# A nanobody against an acidic helix of 3-dehydroquinate dehydratase

A glutamate set between an isoleucine and a leucine on successive helical turns marked this site on bacterial 3-dehydroquinate dehydratase. Every structure and outcome described here was computed, and none was measured.

Target: MKILLLNGVNMNMLGRRDPALYGTLTLVELEEIVSERAALIGATVVAEQSNCEGKLVDILQQTDADAVVFNAGAYSHYSYALRDCIECIAVPVVEVHMTDIYKRKEFRHTDVLADVCRARFYGNGINSYIEAVDFAVREWGKNE

Starting nanobody: EVQLVESGGGLVQAGGSLRLSCVASGILYGLYSMAWYRQPPGNERDWVATILRSGIKYADSVKGRFTVSRDNAKNTLYLQMNSLEPEDTATYYCWDYVSGIWGQGTLVTVSS

In silico complex, binder last:
Amino acid sequence: MKILLLNGVNMNMLGRRDPALYGTLTLVELEEIVSERAALIGATVVAEQSNCEGKLVDILQQTDADAVVFNAGAYSHYSYALRDCIECIAVPVVEVHMTDIYKRKEFRHTDVLADVCRARFYGNGINSYIEAVDFAVREWGKNE
Amino acid sequence: EVQLVESGGGLVQAGGSLRLSCVASGILYGLYSMAWYRQPPGNERDWVATILRSGIKYADSVKGRFTVSRDNAKNTLYLQMNSLEPEDTATYYCWDYVSGIWGQGTLVTVSS
Repeated sequence: MKILLLNGVNMNMLGRRDPALYGTLTLVELEEIVSERAALIGATVVAEQSNCEGKLVDILQQTDADAVVFNAGAYSHYSYALRDCIECIAVPVVEVHMTDIYKRKEFRHTDVLADVCRARFYGNGINSYIEAVDFAVREWGKNE
Repeated sequence: EVQLVESGGGLVQAGGSLRLSCVASGILYGLYSMAWYRQPPGNERDWVATILRSGIKYADSVKGRFTVSRDNAKNTLYLQMNSLEPEDTATYYCWDYVSGIWGQGTLVTVSS
């Protein structure tokens, strides 16, 4: 089983942001840990990151992965381009936020991706990604 | 299944040293992707150090004073704490990122 780990806007800055909100890991370190979890449970991870909304759309449309674990960053609050993309592709998407967006400012409480994603995990830092990978393997992991 | 048991905490005077141990069972990947955290009395849990295959990282407040090491034969992760200060007083936890399991914690008290 192949999982696309997709990180959106500003996620390349992980490790240089507020550690109370985002922890201390860099994006590469997060990808290492998530890949180790996936390997333990019979999946492989391919990681991509972009700040560009259009590139994220292209990656989602072109992926050959069996599932996507997607933290869109701030795009989750307003990107109907990503929402429509997720709705029209066959690949299931599991949404991730590192922070509890409902404990942050009001404009972050809207999540336009949530109802087109198969599940959403948030507020637990890197453990939100671990939960998303576990979910994806449980729901779509088959011996092929 | 992963289980983590910390030990080695205690009372020490400022300037002193302690070595904390985290005995891990059920870890198959050589004691990588693990971290030390601490929770000072009445405060939130703070990150101390992380060990990855790519390297070891430390919080700025402990750099040069604390060292993480591992002994795969004993299945144990260590935190060597030198030049202890009263602000290092906390319950110390080990954490396995891959399994999401915390240890029970070990209390360190640094008196002035």

Numbering is sequential along each chain. In the starting model, the binder's Ser33, Arg53 and Val98 surrounded that glutamate, Glu36, while its Ser54 and Lys57 engaged target Glu32 and Glu29. Each mutant was compared with the parent, the best design at that point, and its mutations were carried forward only where stated.

## The three loops along the helix

Y32L left predicted binding essentially unchanged. Tyr32 in CDR1 had no steady target contact, and leucine only grazed target Glu36. Binder Arg53 gained packing against target Glu32, without evident benefit.

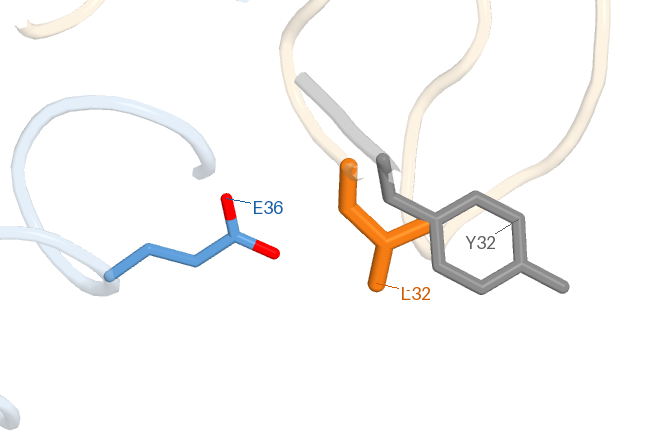
Y32L near target Glu36, with the old side chain gray, the new one orange and target residues blue. Only one of the repeated predictions is pictured each time, with dashes for its possible hydrogen bonds; the text goes by what most predictions agree on, which may be fewer bonds.

S54D was predicted to impair binding severely. Ser54 in CDR2 had hydrogen-bonded to target Glu32, whereas the mutant could not be placed reliably. Aspartate probably replaced a hydrogen-bond donor with a charge that the glutamates repelled.

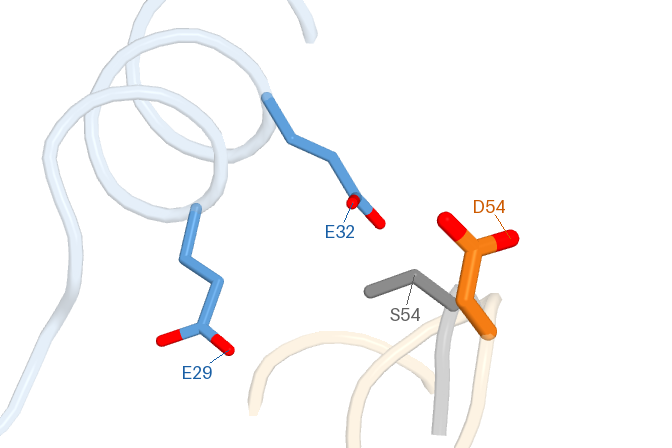
S54D overlaid on the parent's pose, with target Glu29 and Glu32.

S99R was far superior by the score and became the parent. Ser99 in CDR3 had lacked a steady contact; arginine lightly touched target Arg37 and Leu40, and binder Leu52 gained packing against target Glu32. These modest contacts hardly explained so large a gain, although added positive charge may have suited the acidic surface.

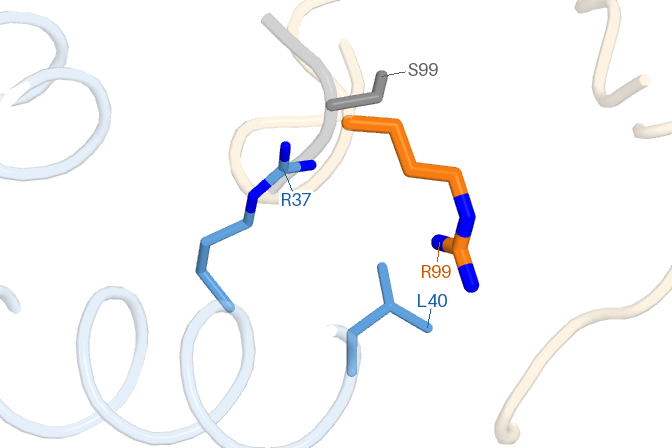
S99R beside target Arg37 and Leu40.

L28D made no appreciable difference by the score. Neither side chain at this CDR1 position held a target contact, and the packing of binder Tyr29 against target Leu40 was lost at no apparent cost.

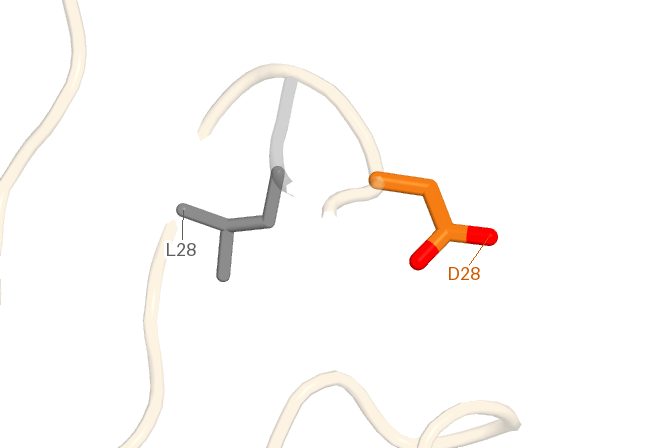
L28D, with no target residue near enough to be drawn.

With S33M, predicted binding was much weaker. Methionine lay against target Glu32, Ile33 and Glu36 but gave up the CDR1 serine's hydrogen bond to Glu36. Binder Leu52 and Arg53 also lost contacts with Glu32, suggesting that the added bulk disturbed CDR2.

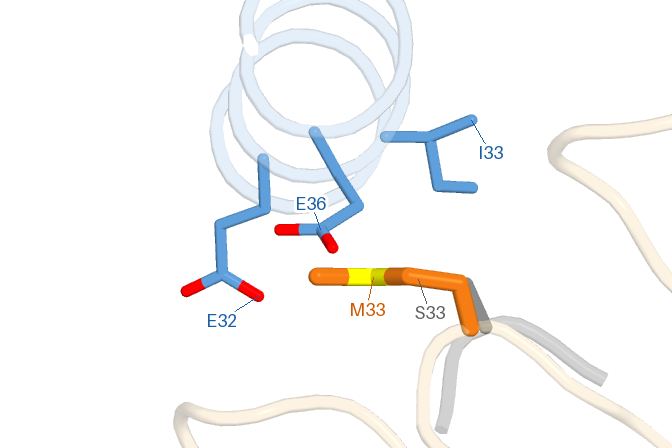
S33M with target Glu32, Ile33 and Glu36.

Y97S was predicted to diminish binding sharply. The CDR3 tyrosine had covered target Leu25, Ile33 and Ile126, of which serine reached only Ile33. New contacts from binder Tyr32 and Ser33 apparently could not replace a large ring on this hydrophobic patch.

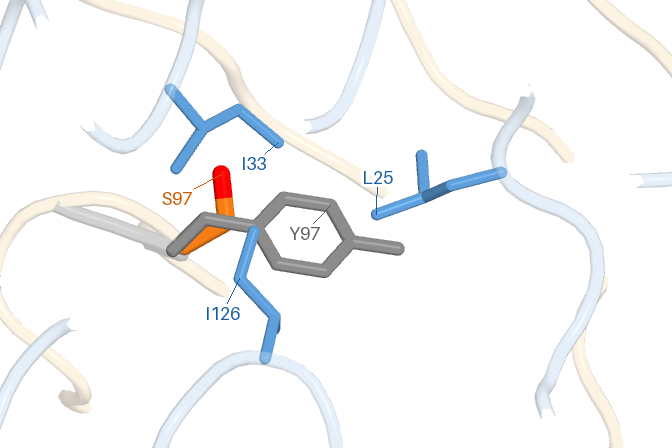
Y97S with target Leu25, Ile33 and Ile126.

## Around target Ile33 and Glu36

S33G/L52W/V98M was far inferior by the score. In the parent, Ser33 bonded to target Glu36, Leu52 rested on target Glu29, Glu32 and Ile33, and Val98 met target Glu36 and Arg37. The mutant had no dependable binding geometry, and no single mutation could be blamed.

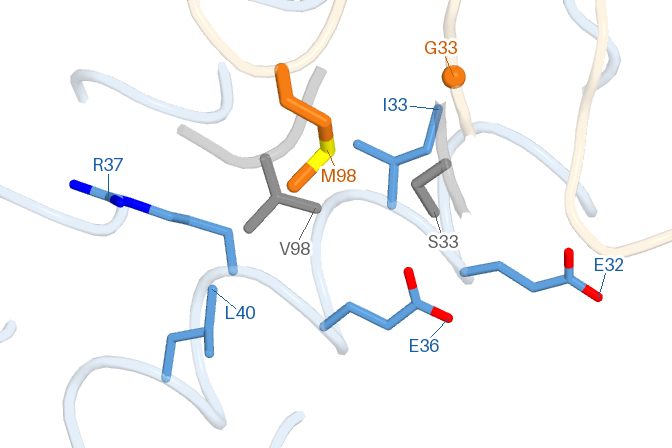
V98M and S33G along the target helix from Glu32 to Leu40.

Predicted binding was also much weaker for Y32D/S33D/R99Y. Asp32 made no steady contact, and Tyr99 leaned on target Leu40. Asp33 touched target Ile33 but put a negative charge beside Glu36, where serine had formed a hydrogen bond. Repulsion was a plausible cause, though it could not be separated from the loss of Arg99.

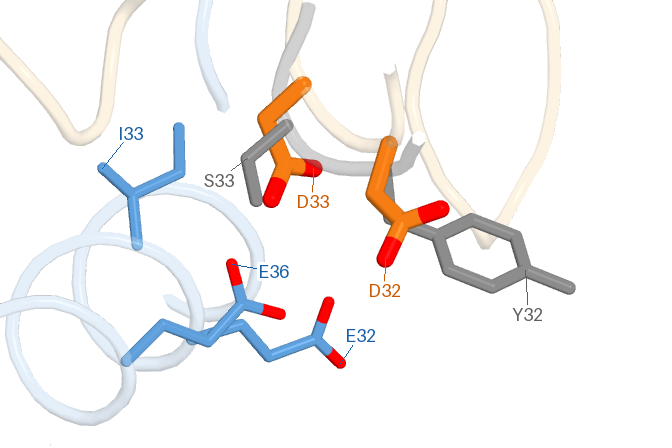
S33D and Y32D with target Glu32, Ile33 and Glu36.

S33P/L52M/V98T was predicted to impair binding greatly. No reliable complex emerged, so the new contacts were unknown. Proline removed the hydroxyl that bonded to target Glu36, methionine reshaped a CDR2 packing residue, and threonine added polarity near target Arg37; any of these could have contributed.

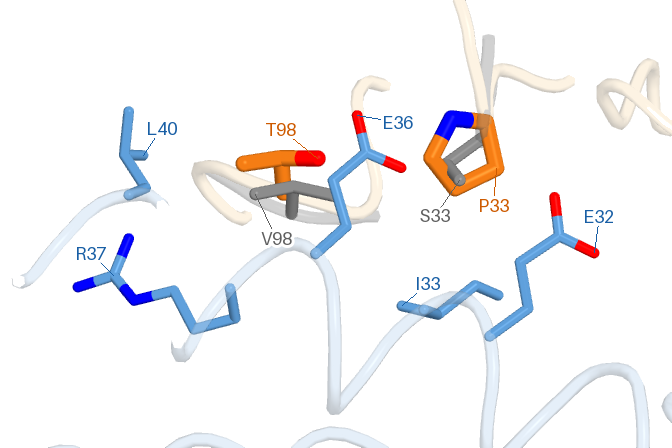
V98T and S33P overlaid on the parent's pose, with target Glu32, Ile33, Glu36, Arg37 and Leu40.

S54V/V98I/R99K proved far inferior by the score, and its placement was likewise uncertain. Valine could not reproduce the serine side chain's hydrogen bond to target Glu32. The two CDR3 mutations were chemically conservative, but neither was tested alone.

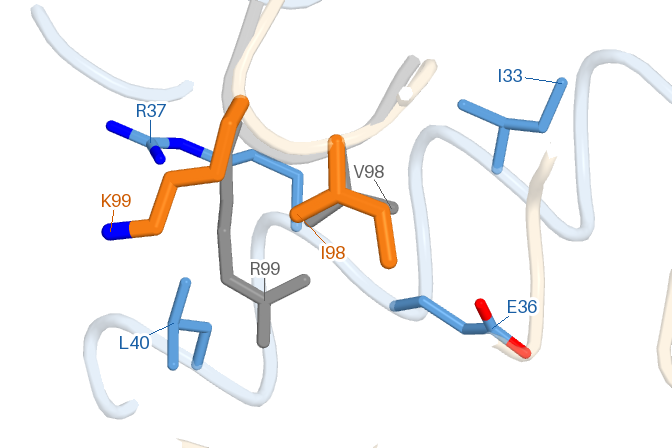
V98I and R99K with target Ile33, Glu36, Arg37 and Leu40.

## The flanks of the site

G100P was predicted to boost binding and joined S99R in the parent. Gly100 in CDR3 had no steady contact, whereas proline brushed target Asn127 and Ile130 on a second helix. Binder Arg99 gained a backbone hydrogen bond to target Arg37, perhaps because proline stiffened the loop in a suitable shape.

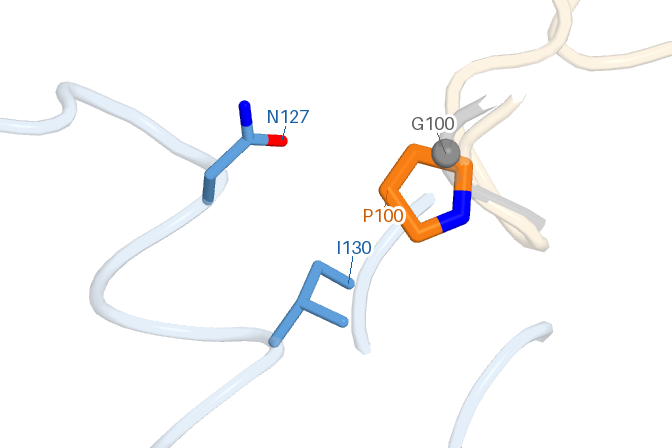
G100P near target Asn127 and Ile130.

Y32L/R53K/I56T was level with the parent by the score. Leu32 grazed target Glu36 as tyrosine had, and position 56 in CDR2 still lacked a steady contact. Lys53 kept both the positive charge and the backbone hydrogen bond to target Glu32, which may explain the tolerance.

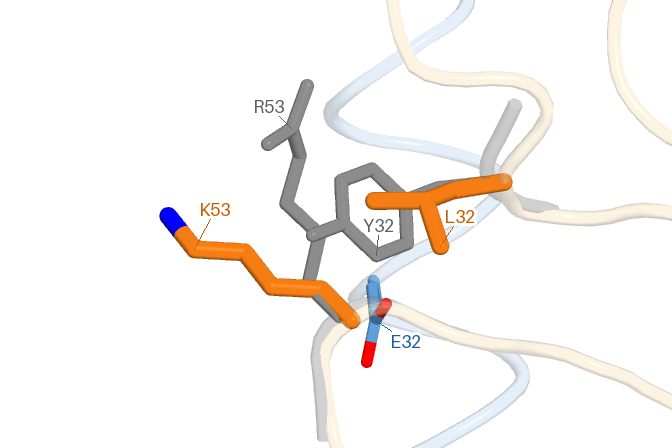
R53K and Y32L with target Glu32.

K57Y made predicted binding much weaker. The CDR2 lysine had formed a salt bridge with target Glu29 and a hydrogen bond to the backbone of target Thr24. Tyrosine retained only the packing against Glu29, implying that the charged amine mattered more than bulk.

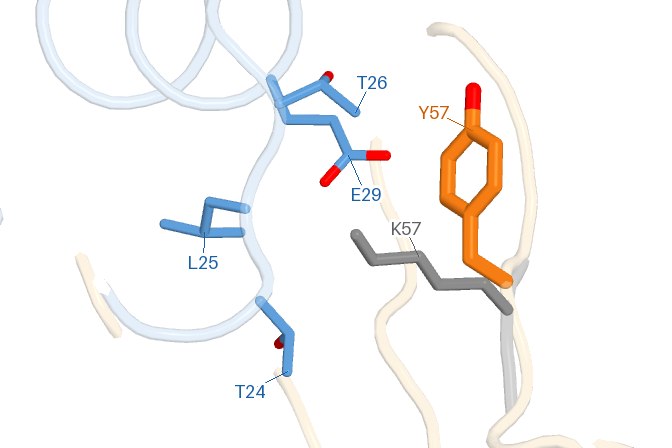
K57Y with target Thr24, Leu25, Thr26 and Glu29.

L28D/Y32L/I56T was superior by the score, and all three mutations were carried forward. Leu32 now nestled against target Glu36 and Leu40, while Asp28 and Thr56 made no steady contact. Binder Ser33 added packing with target Ile33 and a backbone hydrogen bond to Glu36, although binder Leu52 left target Glu32. A closer fit of CDR1 seemed likely, but each mutation had appeared earlier in a neutral mutant, so none could be credited alone.

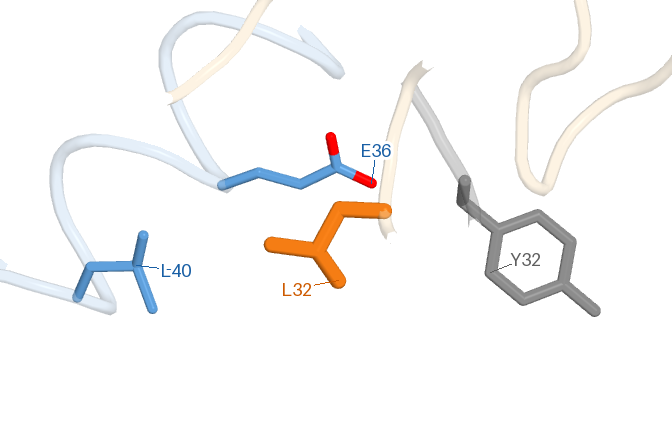
Y32L with target Glu36 and Leu40.

## The helix face from Glu32 to Leu40

S33P was predicted to diminish binding greatly. Proline still touched target Ile33 and Glu36 but, having neither a hydroxyl nor a backbone NH, lost both hydrogen bonds to Glu36. Binder Tyr29 and Leu32 also lost their packing, which suggested a wider disturbance of CDR1.

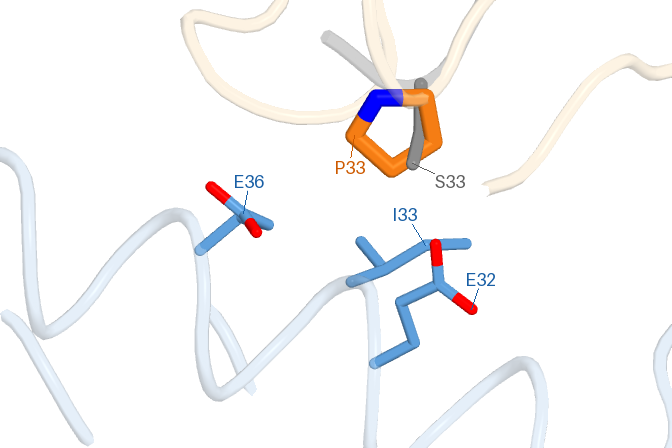
S33P with target Glu32, Ile33 and Glu36.

R99P was far inferior by the score. Proline had no steady target contact, and the backbone hydrogen bonds from binder positions 98 and 99 to target Arg37 disappeared. Val98 also left target Leu40, and Ser33 lost its backbone bond to Glu36. New packing against target Ile126 and Asn127 hinted that CDR3 had shifted toward the second helix.

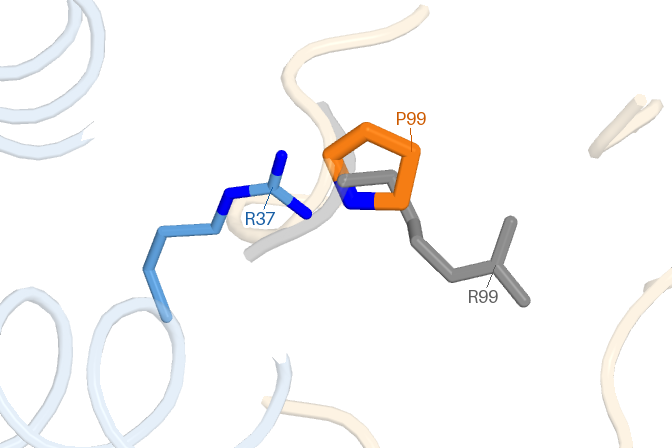
R99P beside target Arg37.

For L32F/S54Y/V98T, predicted binding was much weaker. Phe32 and Thr98 only skimmed the surface around target Glu36 where leucine and valine had packed, and Tyr54 lay against target Glu32 without serine's hydrogen bonds. Binder Ser33, Arg53 and Arg99 lost backbone hydrogen bonds too. The grip on this helix appeared to loosen, despite new packing against target Asn127 and Ile130.

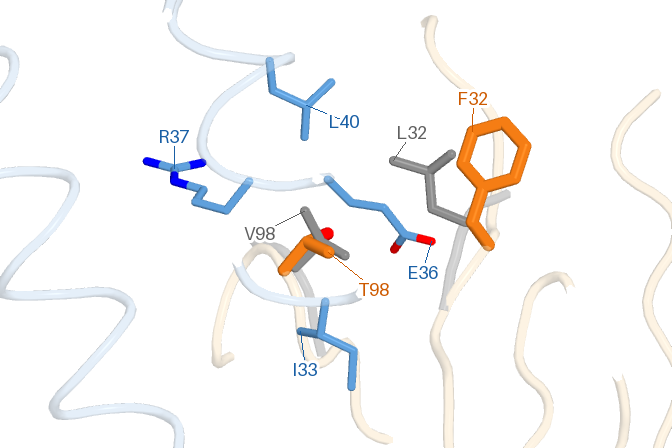
V98T and L32F with target Ile33, Glu36, Arg37 and Leu40.

S54N/K57H/V98W was predicted to impair binding severely, and no trustworthy complex was obtained. The mutations replaced the serine bonded to target Glu32, the lysine paired with target Glu29 and the compact valine seated on target Glu36, Arg37 and Leu40. Lost polar bonds and crowding were both plausible causes.

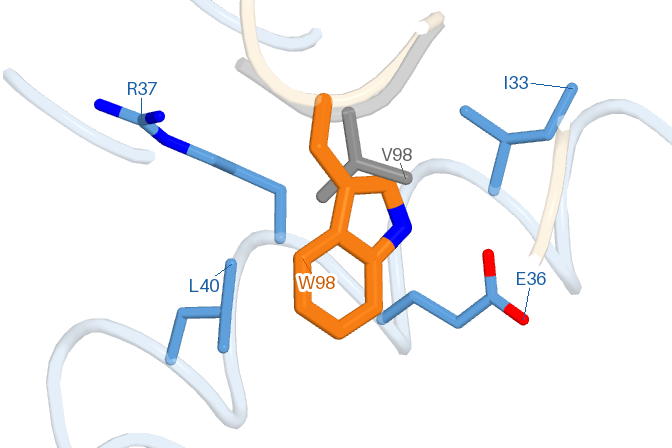
V98W overlaid on the parent's pose, with target Ile33, Glu36, Arg37 and Leu40.

## The whole interface

The best design carried L28D/Y32L/I56T/S99R/G100P, and its predicted binding was far stronger than that of the starting nanobody, with a confidently modelled interface.

Final nanobody: EVQLVESGGGLVQAGGSLRLSCVASGIDYGLLSMAWYRQPPGNERDWVATILRSGTKYADSVKGRFTVSRDNAKNTLYLQMNSLEPEDTATYYCWDYVRPIWGQGTLVTVSS

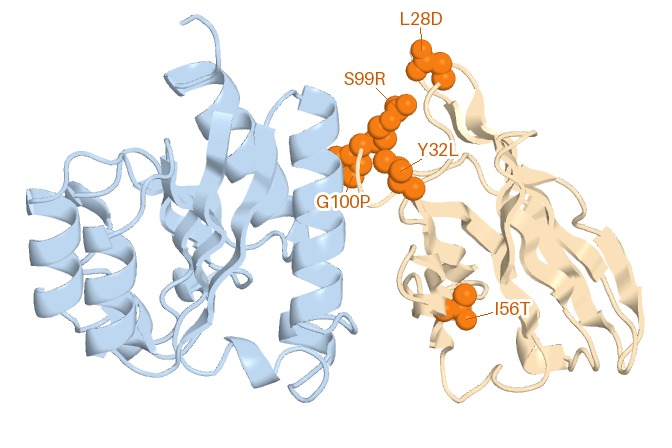
The final complex, with the target pale blue, the binder pale orange and side chains that differ from the start as orange spheres.

The predictions favored a binder that met each target glutamate with a polar partner: Lys57 for Glu29, and small hydroxyl side chains, Ser54 and Ser33, for Glu32 and Glu36. Around these they favored hydrophobic packing, with the ring of Tyr97 over target Leu25 and Ile33. Binder Leu32, Leu52 and Val98 supplied aliphatic contacts, although support for them came only from combined mutations. Arg99 followed by Pro100 suited CDR3, accompanied by backbone hydrogen bonding to target Arg37.

The predictions disfavored acidic side chains facing the glutamates, bulk or proline at binder position 33, proline at 99, and loss of the ring at 97 or the charge at 57. Extra packing did not rescue mutants that gave up hydrogen bonds to the acidic helix.